The starting design was a 79-residue minibinder with three helices, modelled against a TIGR01212 family radical SAM protein from Endozoicomonas.

Target sequence: MAYFQSYSNTYGSPEDLKRYYDEALAHPGVIGLAVGTRPDCVPDPVLELLSDYQDQGYEVWLELGLQSSFDHTLEQINRGHSYDDYEDAVSRAKKYGLKLCTHLIVGLPGEEPEDSLVSFDRVTGLGVDAIKVHPLHIVKGTKMARKYRNGEVRELTMESYTDVLAKMILRAPEELLFHRLTGSGERQYLLSPEWSMHKWDVLGALYKKLEANEAEVIKSVNSALSRPARIK

Starting sequence: DDFFDDDDDDDDELEELAEEFLEKFIEDGGEDDFDLKEEFKKFLKENGFNDEEIEEVLDDQFDVVQELMVKHLKKRRRR

Predicted structure:
Amino acid sequence: MAYFQSYSNTYGSPEDLKRYYDEALAHPGVIGLAVGTRPDCVPDPVLELLSDYQDQGYEVWLELGLQSSFDHTLEQINRGHSYDDYEDAVSRAKKYGLKLCTHLIVGLPGEEPEDSLVSFDRVTGLGVDAIKVHPLHIVKGTKMARKYRNGEVRELTMESYTDVLAKMILRAPEELLFHRLTGSGERQYLLSPEWSMHKWDVLGALYKKLEANEAEVIKSVNSALSRPARIK
Amino acid sequence: DDFFDDDDDDDDELEELAEEFLEKFIEDGGEDDFDLKEEFKKFLKENGFNDEEIEEVLDDQFDVVQELMVKHLKKRRRR
């Protein structure tokens, strides 16, 4: 299955957006369109345009960059939208029958990693179809880099990140898709966290945590039956 | 931006291979000192992929492996 994905292209007239999307869909083998944007940048004419592609038989995803469900966090990172803006966008997109993917960032300023579990529960409670999660990336030369140096943002550890991911997976609705759980790989000028550049290591660590939960259940049962358990 | 893929049949075959890897890896019970990337590389080599092809498959199939892993482990927990 192939996806076309473009951020920030929900600005402009629906006519201009249609030309852009039509050009992308004209490529052989493209079966659908994935459009990523801000919660406050999805007016009804854009949602209607995306729904028209669905009516033509294309697979269409709307991806909303929420990052956090906490308004104080959104304000601190200067997102320019509220959580209510996100809920409104989800509600309207669902009326058009669009597939929804929401982006969350773990480790934002003013949050503990576990605060992303609250955001996850709120988002999944709205009935979105998929989630993308990644750690906060601190890039040299940004405002975030200065906050990091000032001690306003703690470095997120792989342990804390994968603990949060495992908890999300264990409580997720059965139908929910996890489209992304890691950073995108190597990143020039990345100040923190270095481990996010090693996506296979992150995935392996996550596997170990999920396997360990299963092993704990097995060990408990074997202990109750007075039989030795294999050590993993 | 790499948003287009016109080789769906090849992707289906690689997805099936990734699923086979995960089933074998999970069934073997994963040892404490495993390296998931290196285990997948080894599996691909055994299936006739050369070094250049392996690096391409690792990049192309990461999201598929991630999704299948989550799906597979969730399914096991319900049994």

All structures and binding outcomes described here were computed by prediction, not measured.

The binder's third helix lay along the target helix running from K199 to E214 and reached across to the target's I169, L170 and the loop that follows them. Binder residues L36, K37 and F40 in the second helix, with L58, F62 and V65 in the third, surrounded target W200. Further along, the binder's F25, I26, F34, M69 and L73 gathered around target Y207. Polar contacts included hydrogen bonds from binder Q66 and K74 to the backbone of the target loop, and salt bridges from binder D63 and R76.

Each mutant was made from the best design so far, called the reference, and compared with it. Substitutions were carried forward only when the mutant ranked higher.

## Mutant 1: F3L and V65W

Binder F3, in the first helix, grazed target Q5, while V65 rested against target W200. With leucine and tryptophan in their places, predicted binding was essentially unchanged. Neither new residue kept a consistent target contact, and the binder shifted. Contacts gained elsewhere may have offset the loss.

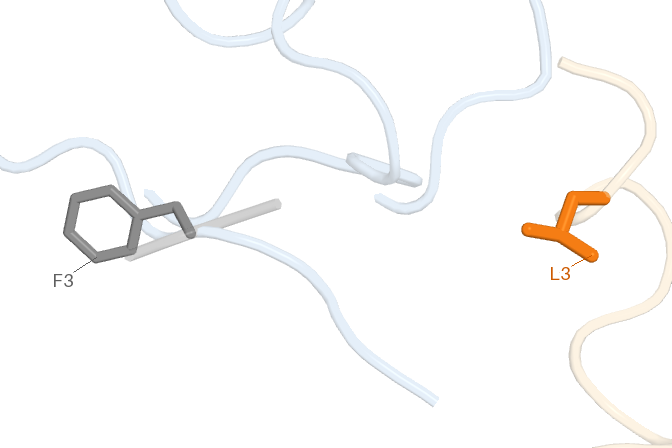
F3L, with the old binder overlaid on the new pose and no target residue near enough to draw; close-ups show old side chains gray, new ones orange and target residues blue. In every panel, a dashed line is a polar contact in that particular model; the text goes by what most predictions agree on, which may be fewer bonds.

## Mutant 2: F25H and V65I

Histidine replaced binder F25, which lay against target Y207, and isoleucine replaced V65 beside target W200. The mutant ranked level with the reference. In a shifted pose, I65 preserved the tryptophan contact but H25 only brushed the tyrosine, suggesting that close packing from position 25 was dispensable here.

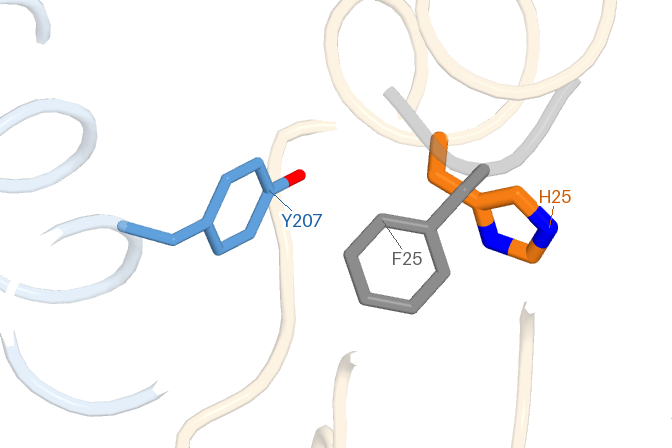
F25H beside target Y207.

## Mutant 3: F3Y and F4Y

Two phenylalanines near the binder's N terminus became tyrosines: F3, close to target Q5, and F4, which touched the target's own F4. The predicted effect was neutral. Both tyrosines met target Y3 and F4, and binder Y4 also reached target H27 and V30. Extra contact outside the main site apparently added little.

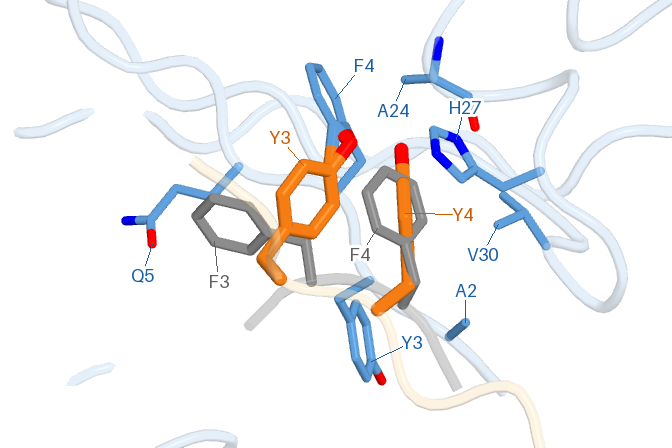
F3Y and F4Y among target residues including Y3, F4, H27 and V30.

## Mutant 4: L36F and F62Y

Binder L36, which touched target W200, L203 and G204, became phenylalanine, while F62, set against target T182, K199, W200 and L203, gained a hydroxyl group. Predicted binding was weaker, and the binder could not be placed reliably. Either larger side chain may have crowded the packing around target W200.

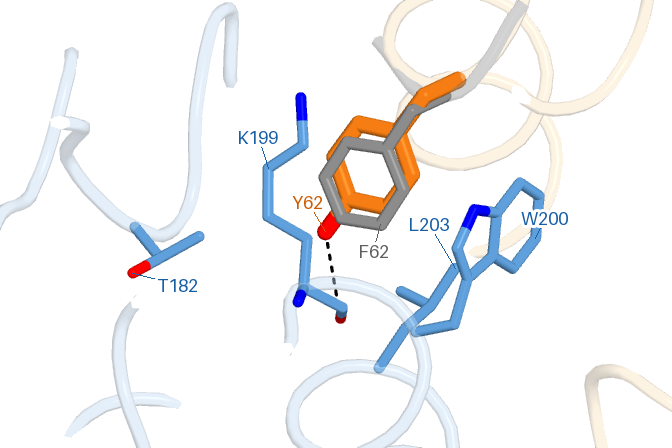
F62Y with target T182, K199, W200 and L203.

## Mutant 5: I26V and R77F

Binder I26, against target Y207, was shortened to valine, and R77, which touched target L170 from late in the third helix, became phenylalanine. This mutant came out ahead in the prediction and became the reference. As the pose shifted, V26 kept its tyrosine contact and F77 settled against target L210, E211 and E214. The ring plausibly suited the leucine and the nonpolar stems of the glutamates, although neither substitution was tested alone.

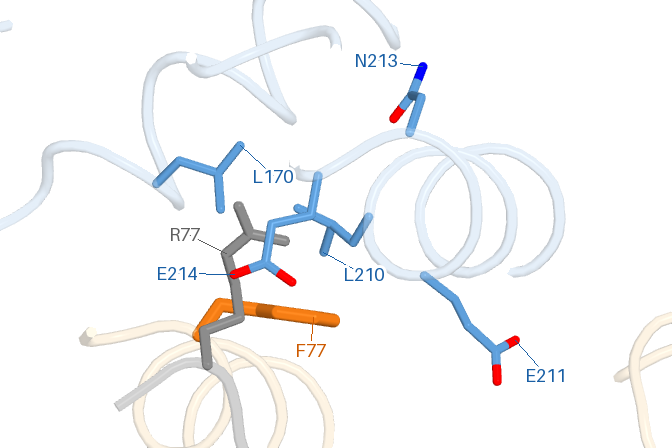
R77F with target L170, L210, E211, N213 and E214.

## Mutant 6: F62D and Q66I

Aspartate replaced binder F62, now against target K199, W200 and L203. Isoleucine replaced binder Q66, which hydrogen-bonded to the backbone of target F178 and L181. The mutant ranked far lower, with no dependable binding arrangement. Both changes were plausibly costly, since one put a charge on a hydrophobic patch and the other removed a side chain able to pair with backbone groups.

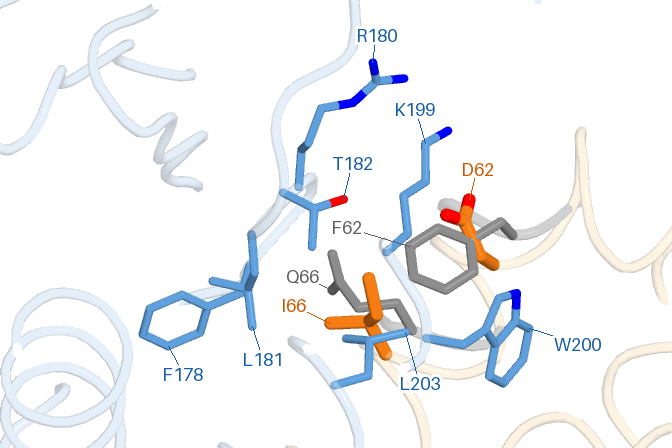
F62D and Q66I with target residues including F178, L181, W200 and L203.

## Mutant 7: K37L and L73M

Binder K37, lying along target W200, became leucine, and L73, against target Y207 and L210, became methionine. The predicted effect was strongly negative. Both new residues nevertheless kept the same partners. A backbone hydrogen bond from binder L58 to target W200 disappeared, but the contacts did not readily explain so large a decline.

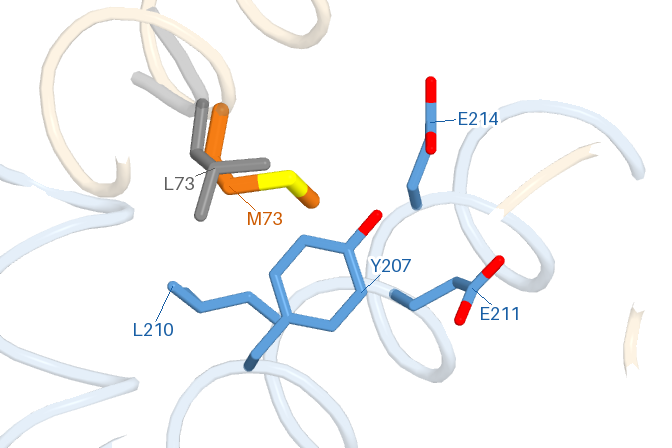
L73M with target Y207, L210, E211 and E214.

## Mutant 8: L36M and L58I

Methionine replaced binder L36 at target W200, L203 and G204, and isoleucine replaced L58, which held target W200 through packing and a backbone hydrogen bond. The ranking hardly moved. These contacts all survived, and M36 also reached target Y207. Both positions seemed to accept nonpolar side chains of similar size.

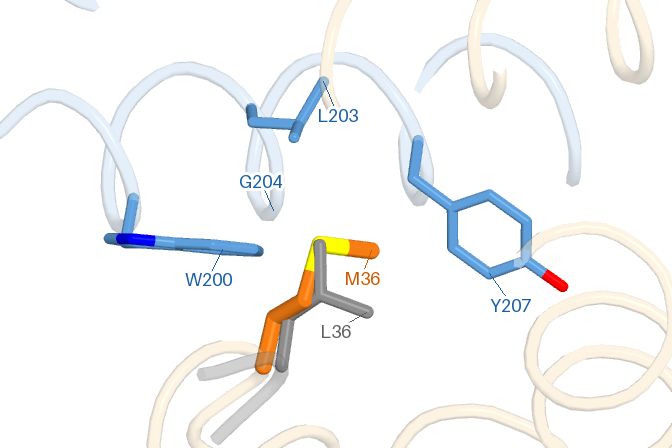
L36M with target W200, L203, G204 and Y207.

## Mutant 9: D63I and L73I

Isoleucine was placed at binder D63, which formed a salt bridge with target R180, and at L73, next to target Y207 and L210. The mutant fell behind in the prediction. The pose moved, with I73 retaining its partners and I63 only skimming target H179 and R180. The lost charge pair or the different branching at position 73 could have been responsible.

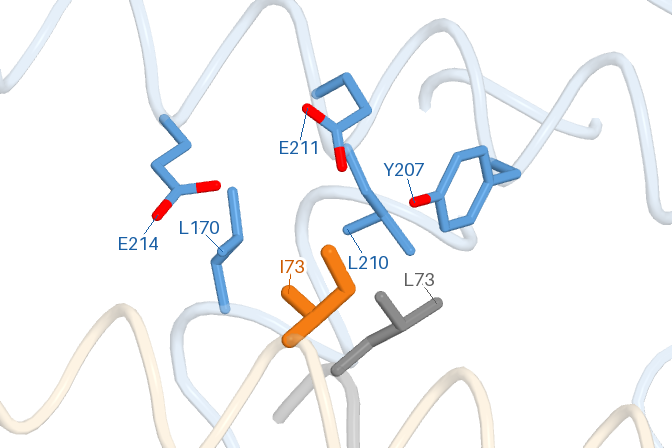
L73I with target L170, Y207, L210, E211 and E214.

## Mutant 10: L22E and M69E

In the reference, binder L22 in the first helix touched target Y207, and M69 touched target W200. Changing both to glutamate made predicted binding much weaker and left the pose uncertain. The likely penalty was the cost of drawing carboxylates out of water onto an aromatic surface.

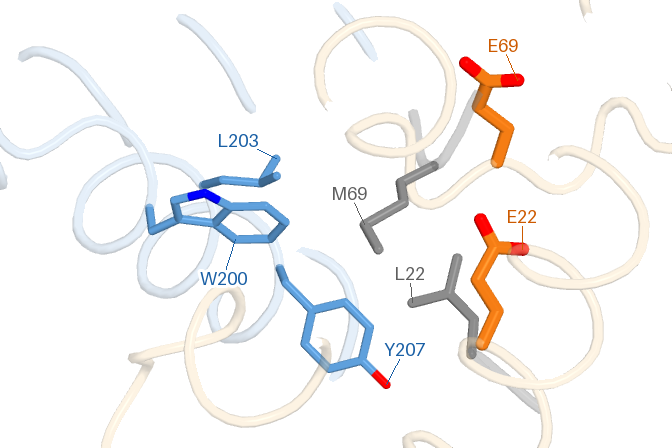
L22E and M69E, overlaid on the earlier design's pose, with target W200, L203 and Y207.

## Mutant 11: L22N and L73F

Binder L22, beside target Y207, became asparagine, and L73, against target Y207 and L210, became phenylalanine. This pair ranked lower. N22 made no lasting target contact, while F73 kept both partners and added target E211. Binder M69 and K74 lost their packing against target W200 and I169, respectively, so the larger ring may have disturbed its neighbours, though the asparagine could also have contributed.

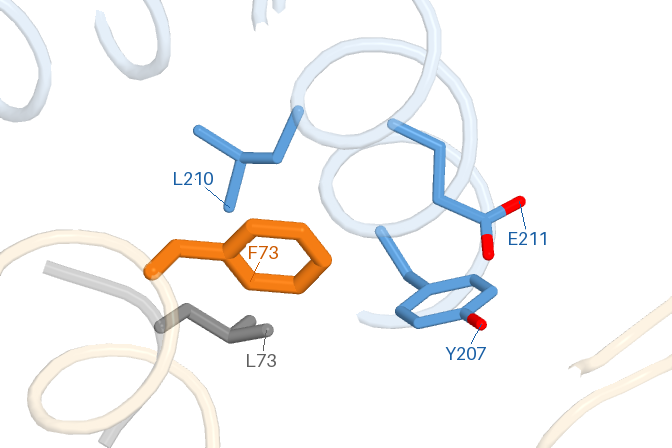
L73F with target Y207, L210 and E211.

## Mutant 12: L58N and R78K

Asparagine replaced binder L58 at target W200, and lysine replaced R78, which lay against target E174 in a salt bridge. The mutant came out far behind, and the prediction gave no trustworthy pose. Since isoleucine had been tolerated at position 58, lost hydrophobic character was a reasonable explanation, but a need for arginine at 78 could not be excluded.

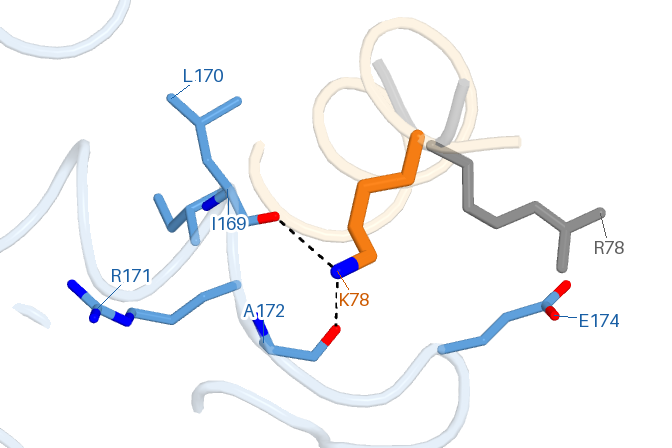
R78K with target I169, L170, R171, A172 and E174.

## Mutant 13: F62Y and V70R

Binder F62, against target K199, W200 and L203, became tyrosine, and V70, against target I169 and F178, became arginine. Predicted binding weakened sharply, and the binder's position was unresolved. A long, charged side chain probably fitted the valine's nonpolar site poorly. F62Y was also suspect, having now appeared in two unfavorable pairs.

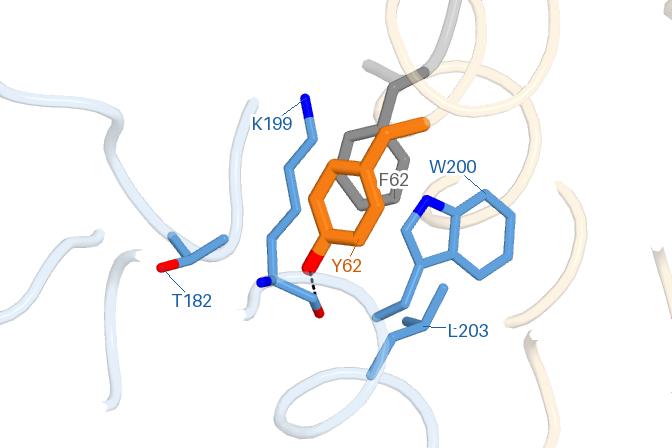
F62Y shown with target T182, K199, W200 and L203.

## Mutant 14: L22I and M69F

Isoleucine replaced binder L22 at target Y207, and phenylalanine replaced M69 at target W200. Predicted binding was stronger, and both substitutions passed into the new reference. I22 had no persistent target contact, whereas F69 touched target W200 and L203. Binder V70 also gained contact with target L181, and F77 with target Y207. A rigid ring may have filled this hydrophobic surface better, although an indirect contribution from I22 remained possible.

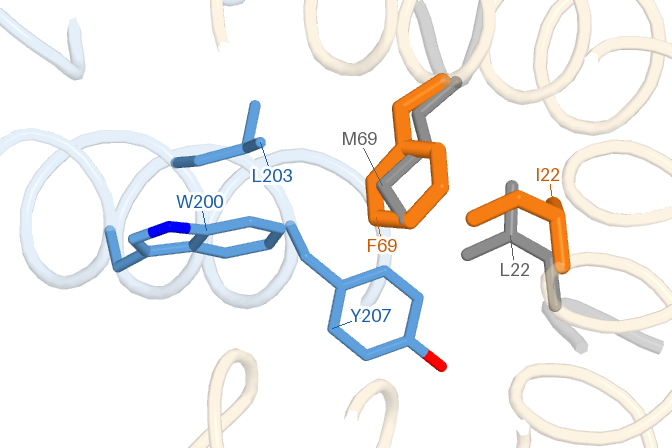
L22I and M69F with target W200, L203 and Y207.

## Mutant 15: D11L and K37R

Binder D11, a first-helix residue with no regular target partner, became leucine, and K37, along target W200, became arginine. The prediction showed no appreciable change. L11 stayed out of the interface and R37 kept the tryptophan contact. Set beside the K37L mutant, this hinted that a long, positively charged side chain suited the aromatic ring.

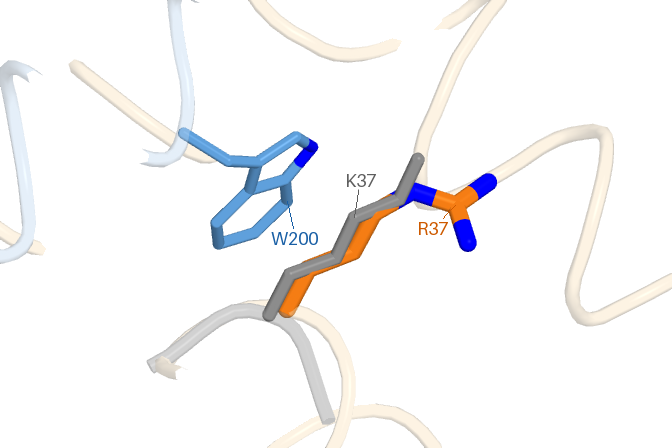
K37R beside target W200.

## Mutant 16: F69Q and R78T

Glutamine replaced binder F69 at target W200 and L203. Threonine replaced binder R78, which now touched target L170 and hydrogen-bonded to the backbone of target A172. The mutant ranked much lower and had no reliable pose. Glutamine probably covered the hydrophobic patch poorly, and threonine may have been too short to reach the loop.

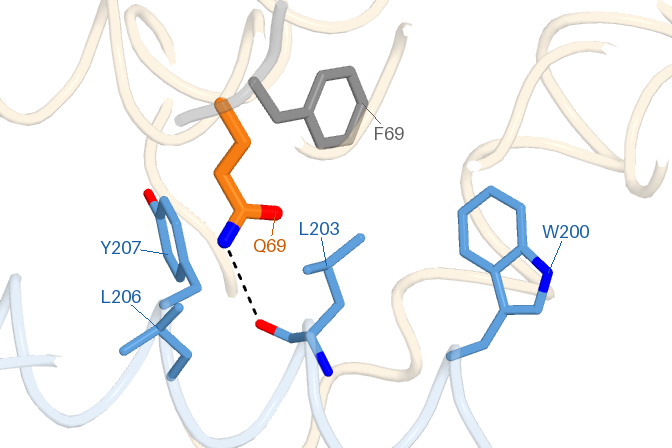
F69Q with target W200, L203, L206 and Y207.

## Mutant 17: G30E and F69R

Binder G30, a loop residue whose backbone hydrogen-bonded to target E211, became glutamate, and F69, against target W200 and L203, became arginine. The predicted effect was large and negative, with no credible placement of the binder. Possible causes included charge on the hydrophobic patch, repulsion between the glutamates and loss of glycine's flexibility.

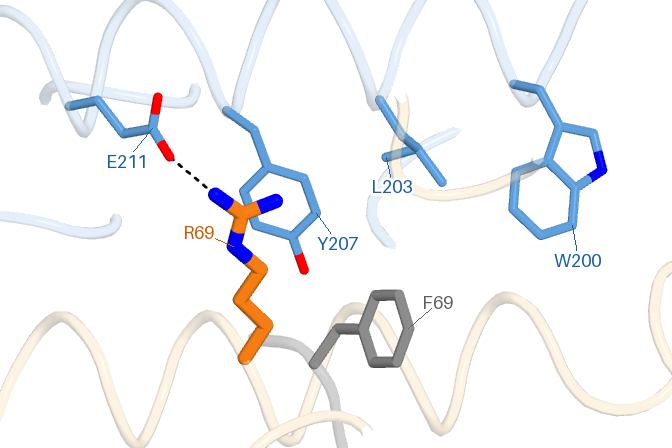
F69R with target W200, L203, Y207 and E211.

## Mutant 18: D32Y and R79K

Tyrosine replaced binder D32, a loop residue in marginal contact with target K208, and lysine replaced the terminal R79, which had no stable target partner. Predicted binding was far weaker. Neither new residue engaged the target consistently. Binder K74 and R78 exchanged some packing partners, but the contacts offered no clear explanation.

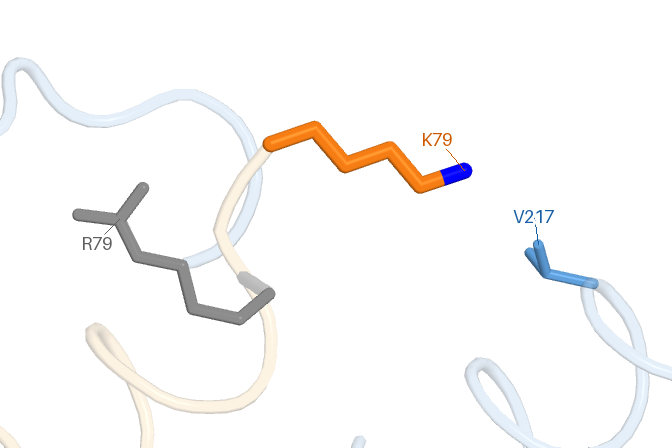
R79K near target V217, with the old binder overlaid on the new pose.

## The final design and the target's preferences

Mutant 14 was the best design overall, carrying I26V and R77F together with L22I and M69F. It ranked far higher than the starting design, and its interface was predicted with confidence.

Final sequence: DDFFDDDDDDDDELEELAEEFIEKFVEDGGEDDFDLKEEFKKFLKENGFNDEEIEEVLDDQFDVVQELFVKHLKKRFRR

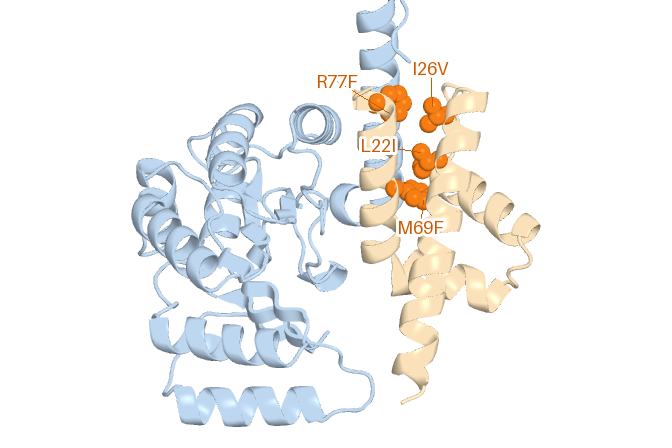
The final complex, with the target pale blue, the binder pale orange and side chains that differ from the start as orange spheres.

Because substitutions came in pairs, preferences at single positions remained inferences. Above all, the predictions favored hydrophobic cover for target W200 and L203, provided by phenylalanines at binder positions 62 and 69, leucine or methionine at 36, and leucine or isoleucine at 58, with lysine or arginine alongside at 37. At target Y207 and L210, they favored binder L73 and F77; every mutant that replaced L73 ranked lower, even though the replacements were nonpolar. On the loop side, the favored design kept the small, nonpolar V70 against target I169, F178 and L181, while binder Q66, K74 and R78 supplied hydrogen bonds to the target backbone.

Binder positions 3, 4, 11, 25 and 65 tolerated the changes tried without gain. The predictions argued against polar or charged replacements at 58, 62, 69 and 70, including tyrosine at 62, and against assuming that added contacts or peripheral changes were harmless. What they favored was a closely fitted nonpolar face along the target helix, bordered by hydrogen bonds to the neighbouring loop.